# Engineering an antibody against a sigma-70 region 4 domain

The target is an RNA polymerase sigma-70 region 4 domain-containing protein from a Poribacteria bacterium, possibly just one domain of it. Its largely helical binding site combines aromatic and aliphatic side chains with charged ones.

Target sequence: MTDSTTTRLAEADETMAHVKQAVAELSPKQKQVFILRYYQDLALREIGEVMGLQIGTIKSHLFNALRNLRQLLADYVQI

Starting antibody Fv: VH: QVQLVQSGAEVKKPGSSVKVSCKASGGSSLLARISWVRQAPGQGLEWMGSIRPLTKTANYAQKFQGRVTITADESTSTAYMELSSLRSEDTAVYYCARDELGEEEHWGQGTLVTVSS VL: DIQMTQSPSSVSASVGDRVTITCRASQGIDTVLNWYQQKPGKAPKLLIYAASTLNSGVPSRFSGSGSGTDFTLTISSLQPEDFATYYCQQEYGRITFGQGTKVEIK

Predicted structure:
């Protein structure tokens, strides 16, 4: 028997594990841009400075990363 | 549907601190970003900082660096903004806003903080 | 920080008018620009993101254009509910807002 706080913490941990697994399956460039943007909260300019990439390339990597993540996480959102 | 509910209005003396809360109901906090934006009476919008609750990574506007602290408690789905060393020019409405990976952006109702002696 | 300068500061207009608001960035920001609408006593509402993409539920009379440093928000036929203050906002660097443009009834 679990209380609601314990149950919520367990569900959050499981969801984080699925997201981390999906991110690990991205291509190297997609993964790095995604982590810098959504984990480390770098602005697009800062990502460009760190990776030596043009803004258009960064936007393309983010677009492809998001598309792939939606596919990878679709089954877990619909549980 | 995501809703953001902020703590109530506060009246503070100069030199003190204020901590405003922002509780999200509905939706997931996964990959969310919580931002804090203030608006002084008759003035425009001013971004103060943001936090990624997943990693607890916070970023601050240079103007507020050293005076603002943004935190998040995932167990209660609540974010906090604390502003220290208050002055009269900090009198403003303080908004929280939440955006998430490809999701609609949501705003709290605003919290009026009045700083007067 | 990247400064965002809006013009005009205010515009007085009638229902049915075409209203144009401009926003200039102090450096190139590509298309990483949003437009917000704010009514008195209310939180801001996102209208347009990525310079020209309408947010869900926003009427088609709103449109955005521009890239680099110069951006425009257009309301093709002003409606009574459009009297508000409009802000541009960039996310290319650390978030900054323009100072706002108030659209008021003539």
């Amino acid at each position: 028997m679990t209380d609601s706080t314990t149950t919520r913490l367990a569900e959050a941990d499981e969801t984080m594990a699925h997201v981390k697994q999906a991110v690990a399956e991205l291509s190297p460039k997609q993964k790095q841009v995604f982590i810098l943007r959504y984990y480390q909260d770098l602005a697009l300019r800062e990502i460009g400075e760190v990776m030596g990439l043009q803004i258009g390339t960064i936007k393309s990597h983010l677009f492809n990363a998001l598309r792939n993540l939606r596919q990878l996480l679709a089954d877990y959102v619909q549980i | 549907q995501v809703q953001l509910v902020q703590s109530g209005a506060e009246v503070k003396k100069p030199g003190s601190s204020v901590k405003v809360s922002c509780k999200a109901s509905g939706g997931s906090s996964l990959l969310a970003r919580i931002s804090w934006v203030r608006q002084a009476p008759g003035q425009g919008l001013e971004w103060m900082g943001s936090i990624r609750p997943l990693t607890k990574t916070a970023n601050y506007a240079q103007k507020f660096q050293g005076r603002v602290t943004i935190t998040a408690d995932e167990s209660t789905s609540t974010a906090y903004m604390e502003l220290s060393s208050l002055r009269s020019e900090d009198t403003a409405v303080y908004y929280c806003a939440r955006d998430e990976l490809g999701e609609e952006e949501h705003w709290g109702q605003g919290t009026l903080v009045t700083v007067s002696s | 920080d990247i400064q965002m300068t809006q013009s005009p500061s205010s515009v007085s207009a009638s229902v049915g008018d075409r209203v144009t608001i401009t926003c200039r960035a102090s450096q190139g920001i590509d298309t990483v620009l949003n437009w917000y609408q704010q009514k008195p006593g209310k939180a801001p509402k996102l209208l347009i993101y990525a310079a020209s993409t309408l947010n869900s539920g926003v009427p088609s009379r709103f449109s955005g254009s521009g890239s680099g440093t110069d951006f425009t928000l257009t309301i093709s036929s002003l409606q009574p509910e459009d009297f508000a203050t409009y802000y541009c906002q960039q996310e290319y660097g650390r978030i900054t807002f323009g100072q706002g443009t108030k659209v008021e009834i003539k």

All structures and binding outcomes here come from computation, not measurement. Numbering is sequential along each chain. Antibody residues are labelled heavy or light, and unlabelled residues belong to the target. Each trial modifies the working design, the best so far, and is compared with it.

## The hydrophobic patches and Arg37

Trial 1 makes heavy Leu31→Val + light Tyr92→Gly, and the predicted effect on binding is detrimental. Heavy Leu31 rests against Phe34 and Tyr39, whereas the shorter valine meets Tyr38 in a shifted pose. Light Gly92 keeps a backbone hydrogen bond to Arg45 but loses the one to Leu44, along with the ring's packing against Arg45 and Ile55. Reduced burial at either position could explain the decline.

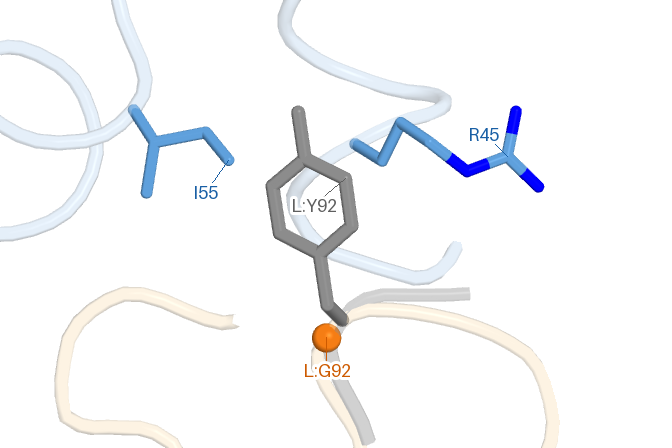
Light Tyr92→Gly beside Arg45 and Ile55, with the old side chain gray, the new residue orange and target residues blue. In every panel, a dashed line is a polar contact in that particular model; a bond that most other predictions lack is treated as absent in the text.

In trial 2, heavy Leu54→Gly + light Thr31→Ser sharply lowers predicted affinity. No reliable pose emerges, so only the old contacts can guide us: heavy Leu54 covers Met16 and Tyr39, and light Thr31 hydrogen-bonds to Lys59. Since serine retains a hydroxyl, the missing leucine is the likelier cause.

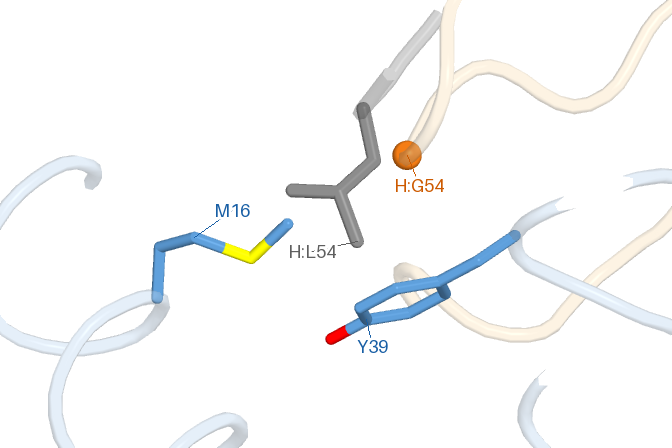
Heavy Leu54→Gly beside Met16 and Tyr39.

For trial 3, heavy Arg33→Gln + light Tyr92→Met, the model reports severely impaired binding. Glutamine should relieve repulsion between heavy Arg33 and nearby Arg37, yet the antibody can no longer be placed with confidence. The arginine may have a structural role, or flexible methionine may poorly replace the ring lying against Arg45 and Ile55.

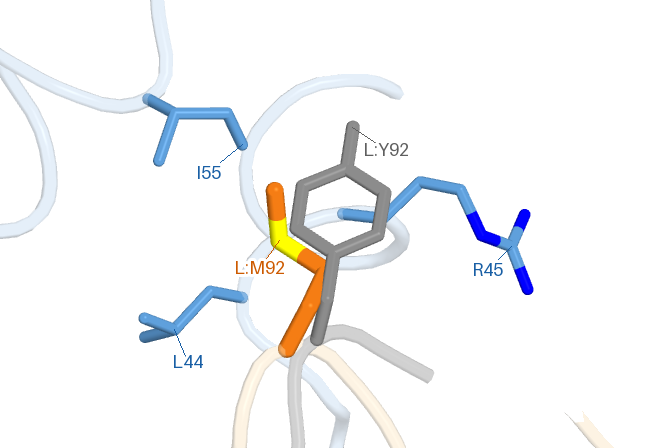
Light Tyr92→Met with Leu44, Arg45 and Ile55.

## Around the Asp41 loop

Trial 4, heavy Asn59→His + heavy Gly102→Glu, is expected to render the antibody less potent at binding. Heavy Asn59 hydrogen-bonds to both backbone and side chain of Asp41, which the bulkier histidine only grazes. The glutamate finds no lasting partner, and the shifted pose loses hydrogen bonds to the backbones of Arg37 and Tyr39.

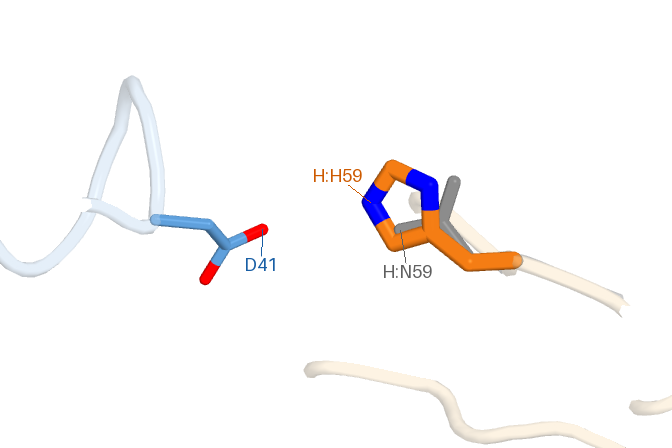
Heavy Asn59→His beside Asp41, with the old binder laid onto the new pose.

Once trial 5 introduces heavy Thr57→Ser + heavy Gly102→Met, the antibody becomes a much weaker binder in the model. Methionine reaches Phe63, but serine keeps neither threonine's bond to the Tyr39 backbone nor its contact with Gln40. The pose moves, and heavy Arg52 loses its bond to the Arg37 backbone. The new hydrophobic contacts apparently cannot repay these losses.

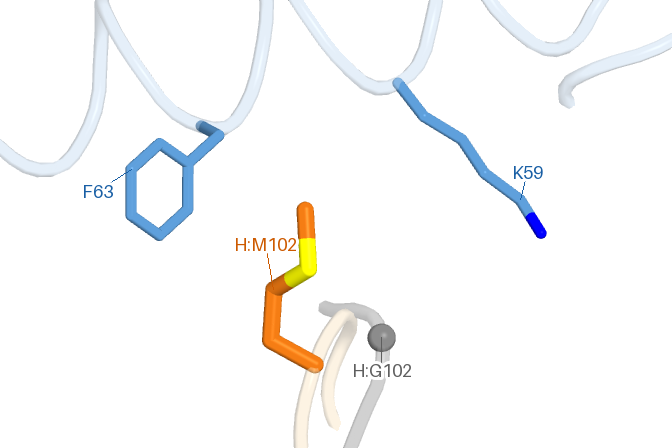
Heavy Gly102→Met near Lys59 and Phe63, with the old binder laid onto the new pose.

The computed effect of trial 6, light Val32→Ile + light Arg94→Glu, is unfavorable. Isoleucine extends valine's contact with Leu44 to Ile55 and Lys59, while glutamate gives up arginine's faint contact with Ala43 and Glu46. The antibody also shifts, separating heavy Leu30 from Met16 and heavy Leu54 from Tyr39, which may outweigh the local gain.

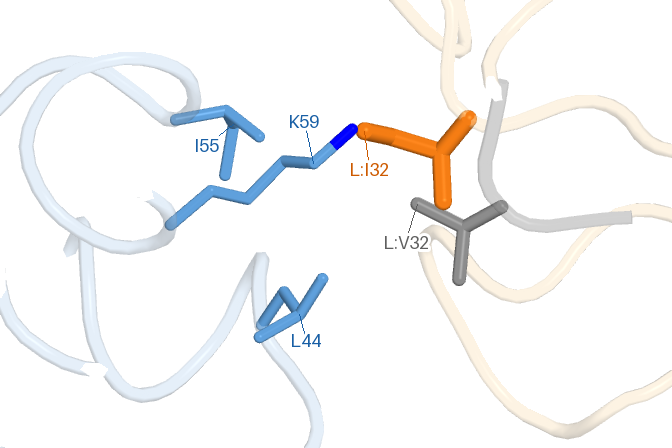
Light Val32→Ile among Leu44, Ile55 and Lys59.

In trial 7, heavy Arg33→Gly + heavy Arg52→Tyr + heavy Thr57→Gly greatly lowers modelled affinity, leaving no dependable pose. The substitutions remove heavy Arg52's salt bridge to Asp41 and the heavy Thr57 hydroxyl that bonds to the Tyr39 backbone. The glycines may also loosen their loops. The starting antibody remains the working design.

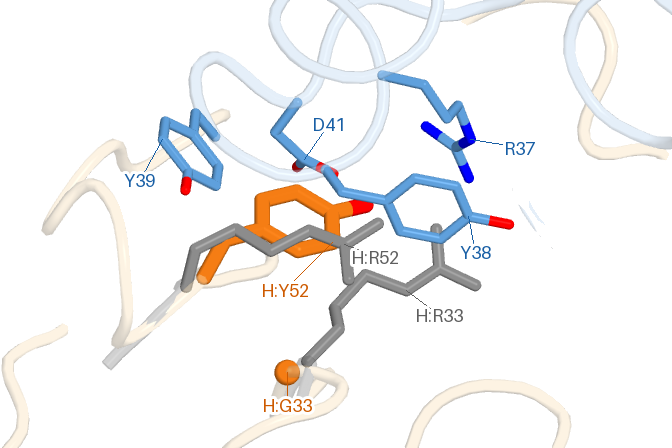
Heavy Arg52→Tyr + heavy Arg33→Gly near Arg37, Tyr38, Tyr39 and Asp41, laid onto the earlier pose.

## The Tyr38 surface and its polar neighbors

Trial 8 makes heavy Thr55→Ser + heavy Leu101→Gly, and the model reports improved binding. Serine preserves threonine's packing against Tyr39 and the hydrogen bond to its backbone. Glycine surrenders leucine's packing against Tyr38 and Leu66, but in the adjusted pose heavy Leu31 reaches Leu66 and heavy Leu30 trades Met16 for Ile79. Removing bulk may let these leucines settle better. Both substitutions are carried forward.

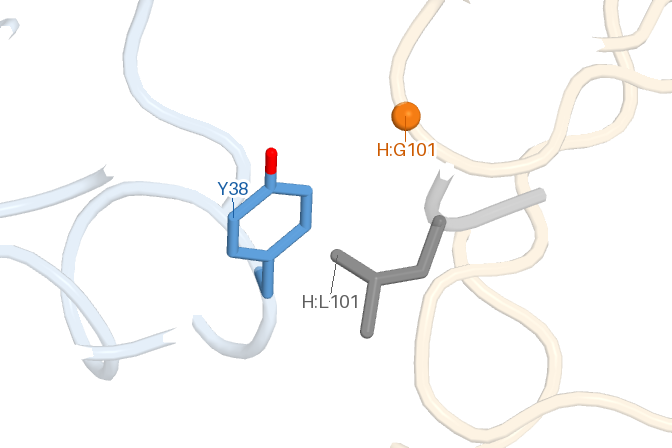
Heavy Leu101→Gly beside Tyr38, with the old binder laid onto the new pose.

Trial 9, heavy Arg33→Lys + heavy Asn59→Tyr, is predicted to make binding far less potent, and the pose becomes uncertain. Lysine keeps the positive charge near Arg37 but lacks arginine's flat guanidinium group. Tyrosine may be too large to reproduce asparagine's bonds to Asp41. Either change could be responsible.

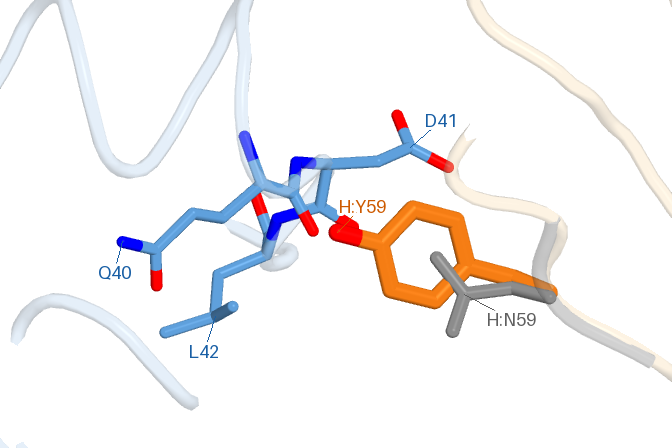
Heavy Asn59→Tyr near Gln40, Asp41 and Leu42, laid onto the earlier pose.

With heavy Asn59→Gly + light Asp30→Glu in trial 10, computed binding becomes neither appreciably tighter nor weaker. Glycine holds Asp41 through a backbone hydrogen bond alone, and glutamate still meets Ile55 but loses aspartate's salt bridge to Lys59. New packing elsewhere, including heavy Leu54 against Phe34, may compensate. Neither substitution is kept.

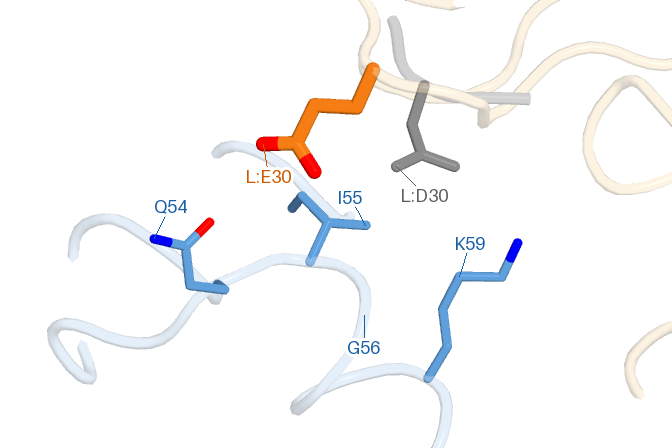
Light Asp30→Glu with Gln54, Ile55, Gly56 and Lys59.

The effect of trial 11, heavy Leu31→Gly + heavy Arg33→Gln, on predicted binding is strongly detrimental, with no trustworthy pose. Heavy Leu31 by now nestles among Phe34, Tyr38, Leu66 and Ile79, a space glycine cannot fill. However, the same glutamine accompanies the decline in trial 3, so it too is suspect.

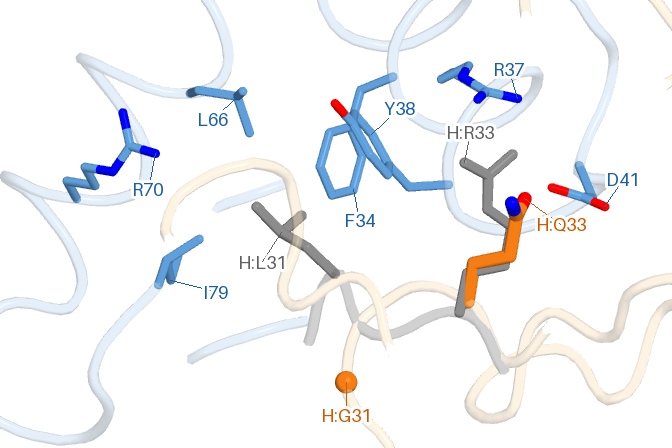
Heavy Leu31→Gly + heavy Arg33→Gln near Phe34, Arg37, Tyr38, Leu66 and Ile79, laid onto the earlier pose.

In trial 12, heavy Leu31→Ile + heavy Ser55→Ala keeps modelled affinity about unchanged. Isoleucine, as large and nonpolar as leucine, retains Phe34, Tyr38 and Leu66, while heavy Ser29 takes over Ile79. Alanine exchanges serine's Tyr39 contacts for a main-chain hydrogen bond with Tyr38. Gains and losses seem to balance, and the working design stays as it is.

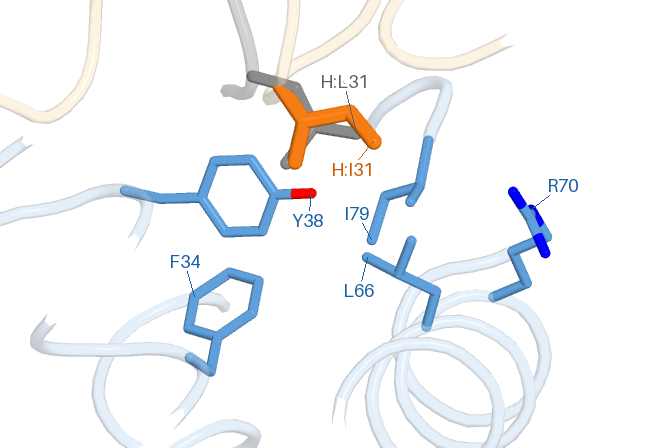
Heavy Leu31→Ile among Phe34, Tyr38, Leu66, Arg70 and Ile79.

For trial 13, heavy Arg52→Tyr + heavy Glu100→Ile, the prediction is improved binding. Tyrosine forfeits the Asp41 salt bridge but removes a positive charge beside Arg37, hydrogen-bonds to that residue and lies against Arg37, Tyr38 and Asp41. Isoleucine replaces a glutamate with no steady partner and brushes Tyr38, Leu66 and Arg70. Shedding either charge may help, and the result suggests that trial 7's decline depends on the tyrosine's context. Both substitutions join the working design.

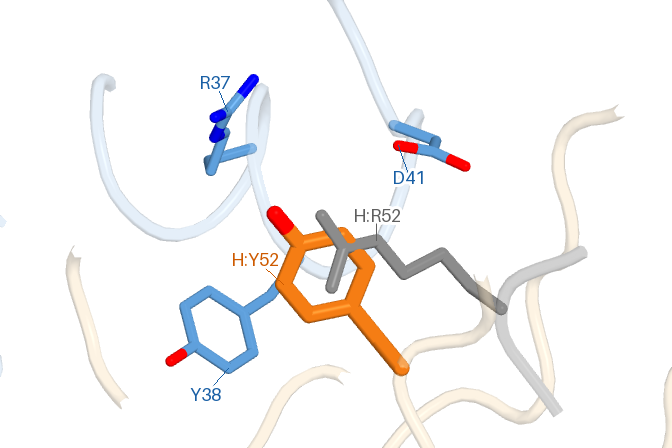
Heavy Arg52→Tyr with Arg37, Tyr38 and Asp41.

Trial 14, heavy Ala32→Leu + heavy Glu104→Asp, is expected to leave the antibody less potent at binding. Aspartate preserves the salt bridge to Arg70. Where alanine merely skims Tyr38, leucine engages Phe34, Tyr38 and Leu66, but the pose shifts and heavy Leu31 loses its contacts with those same residues. The neighboring leucines appear to compete for one surface, and the pair is dropped.

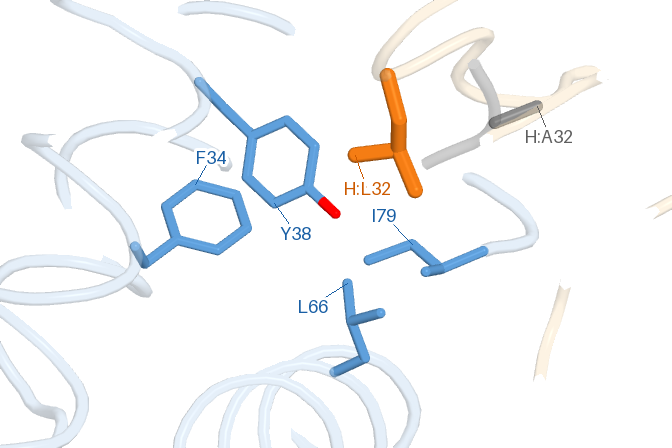
Heavy Ala32→Leu among Phe34, Tyr38, Leu66 and Ile79.

## The charged stretch from Arg37 to Glu46

Once trial 15 introduces heavy Tyr52→Phe + light Tyr92→Ile, predicted binding becomes far weaker and no convincing pose remains. Phenylalanine lacks the hydroxyl for bonding to Arg37, while branched isoleucine may fit poorly where the light-chain ring meets Arg45 and Ile55. Their contributions cannot be separated, and both tyrosines stay.

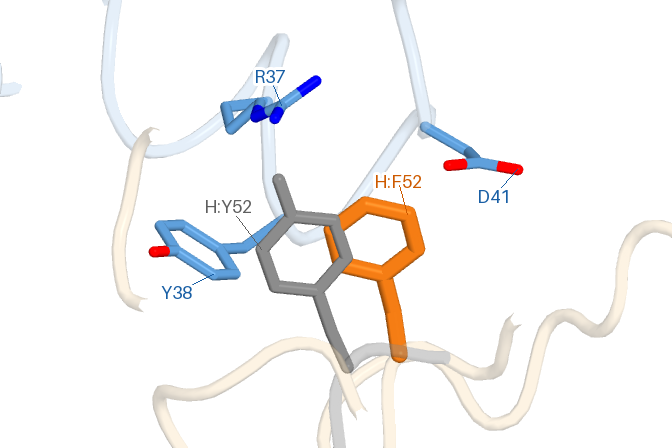
Heavy Tyr52→Phe with Arg37, Tyr38 and Asp41.

Trial 16 makes heavy Thr57→Arg + light Gly93→Asp + light Arg94→Tyr, and the computed effect on binding is favorable. Light Asp93 forms a salt bridge with Arg45, whereas glycine only grazes Ala43. Heavy Arg57 keeps threonine's packing against Asp41 but loses the bond to the Tyr39 backbone. Light Tyr94 replaces an unengaged arginine and lightly touches Ala43 and Glu46. Better charge matching around Arg45 is a plausible explanation, though unproven. All three substitutions are kept.

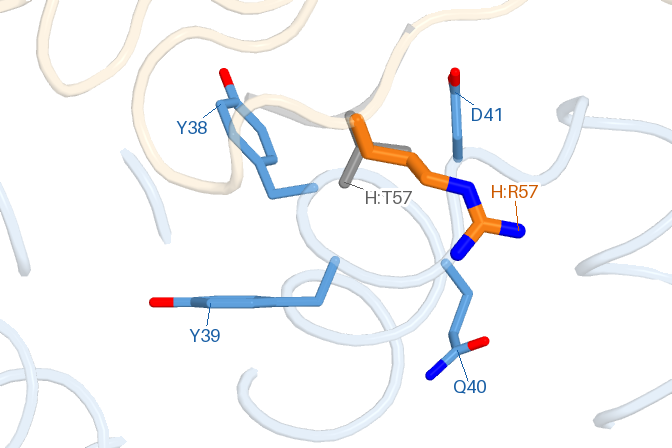
Heavy Thr57→Arg near Tyr38, Tyr39, Gln40 and Asp41.

## The whole interface

The best design comes from trial 16 and is predicted to bind far better than the start. It carries heavy Arg52→Tyr + Thr55→Ser + Thr57→Arg + Glu100→Ile + Leu101→Gly, together with light Gly93→Asp + Arg94→Tyr.

Final sequence: VH: QVQLVQSGAEVKKPGSSVKVSCKASGGSSLLARISWVRQAPGQGLEWMGSIYPLSKRANYAQKFQGRVTITADESTSTAYMELSSLRSEDTAVYYCARDIGGEEEHWGQGTLVTVSS VL: DIQMTQSPSSVSASVGDRVTITCRASQGIDTVLNWYQQKPGKAPKLLIYAASTLNSGVPSRFSGSGSGTDFTLTISSLQPEDFATYYCQQEYDYITFGQGTKVEIK

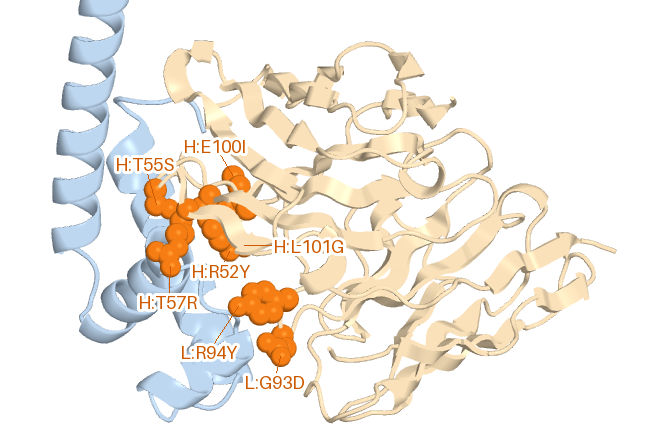
The final complex, with the target pale blue, the antibody pale orange and side chains that differ from the start as orange spheres.

The predictions favor aliphatic side chains at heavy positions 30, 31 and 54, covering the surface formed by Val19, Phe34, Tyr39 and Leu66. Leucine serves at each, and isoleucine appears tolerated at heavy 31. Around this core they favor heavy Tyr52 against Arg37 and Tyr38, a compact residue at heavy 59 beside Asp41, and light Tyr92 against Arg45 and Ile55. Acidic residues at light 91, light 93 and heavy 104 pair with Arg37, Arg45 and Arg70, respectively.

The predictions disfavor shrinking heavy Leu31 or heavy Leu54, replacing light Tyr92, and adding bulk at heavy 32, 59 or 102. They also favor keeping heavy Arg33: every variant that replaces it fares far worse, although its contacts do not explain why. Because every trial combines substitutions, each of these preferences remains an inference.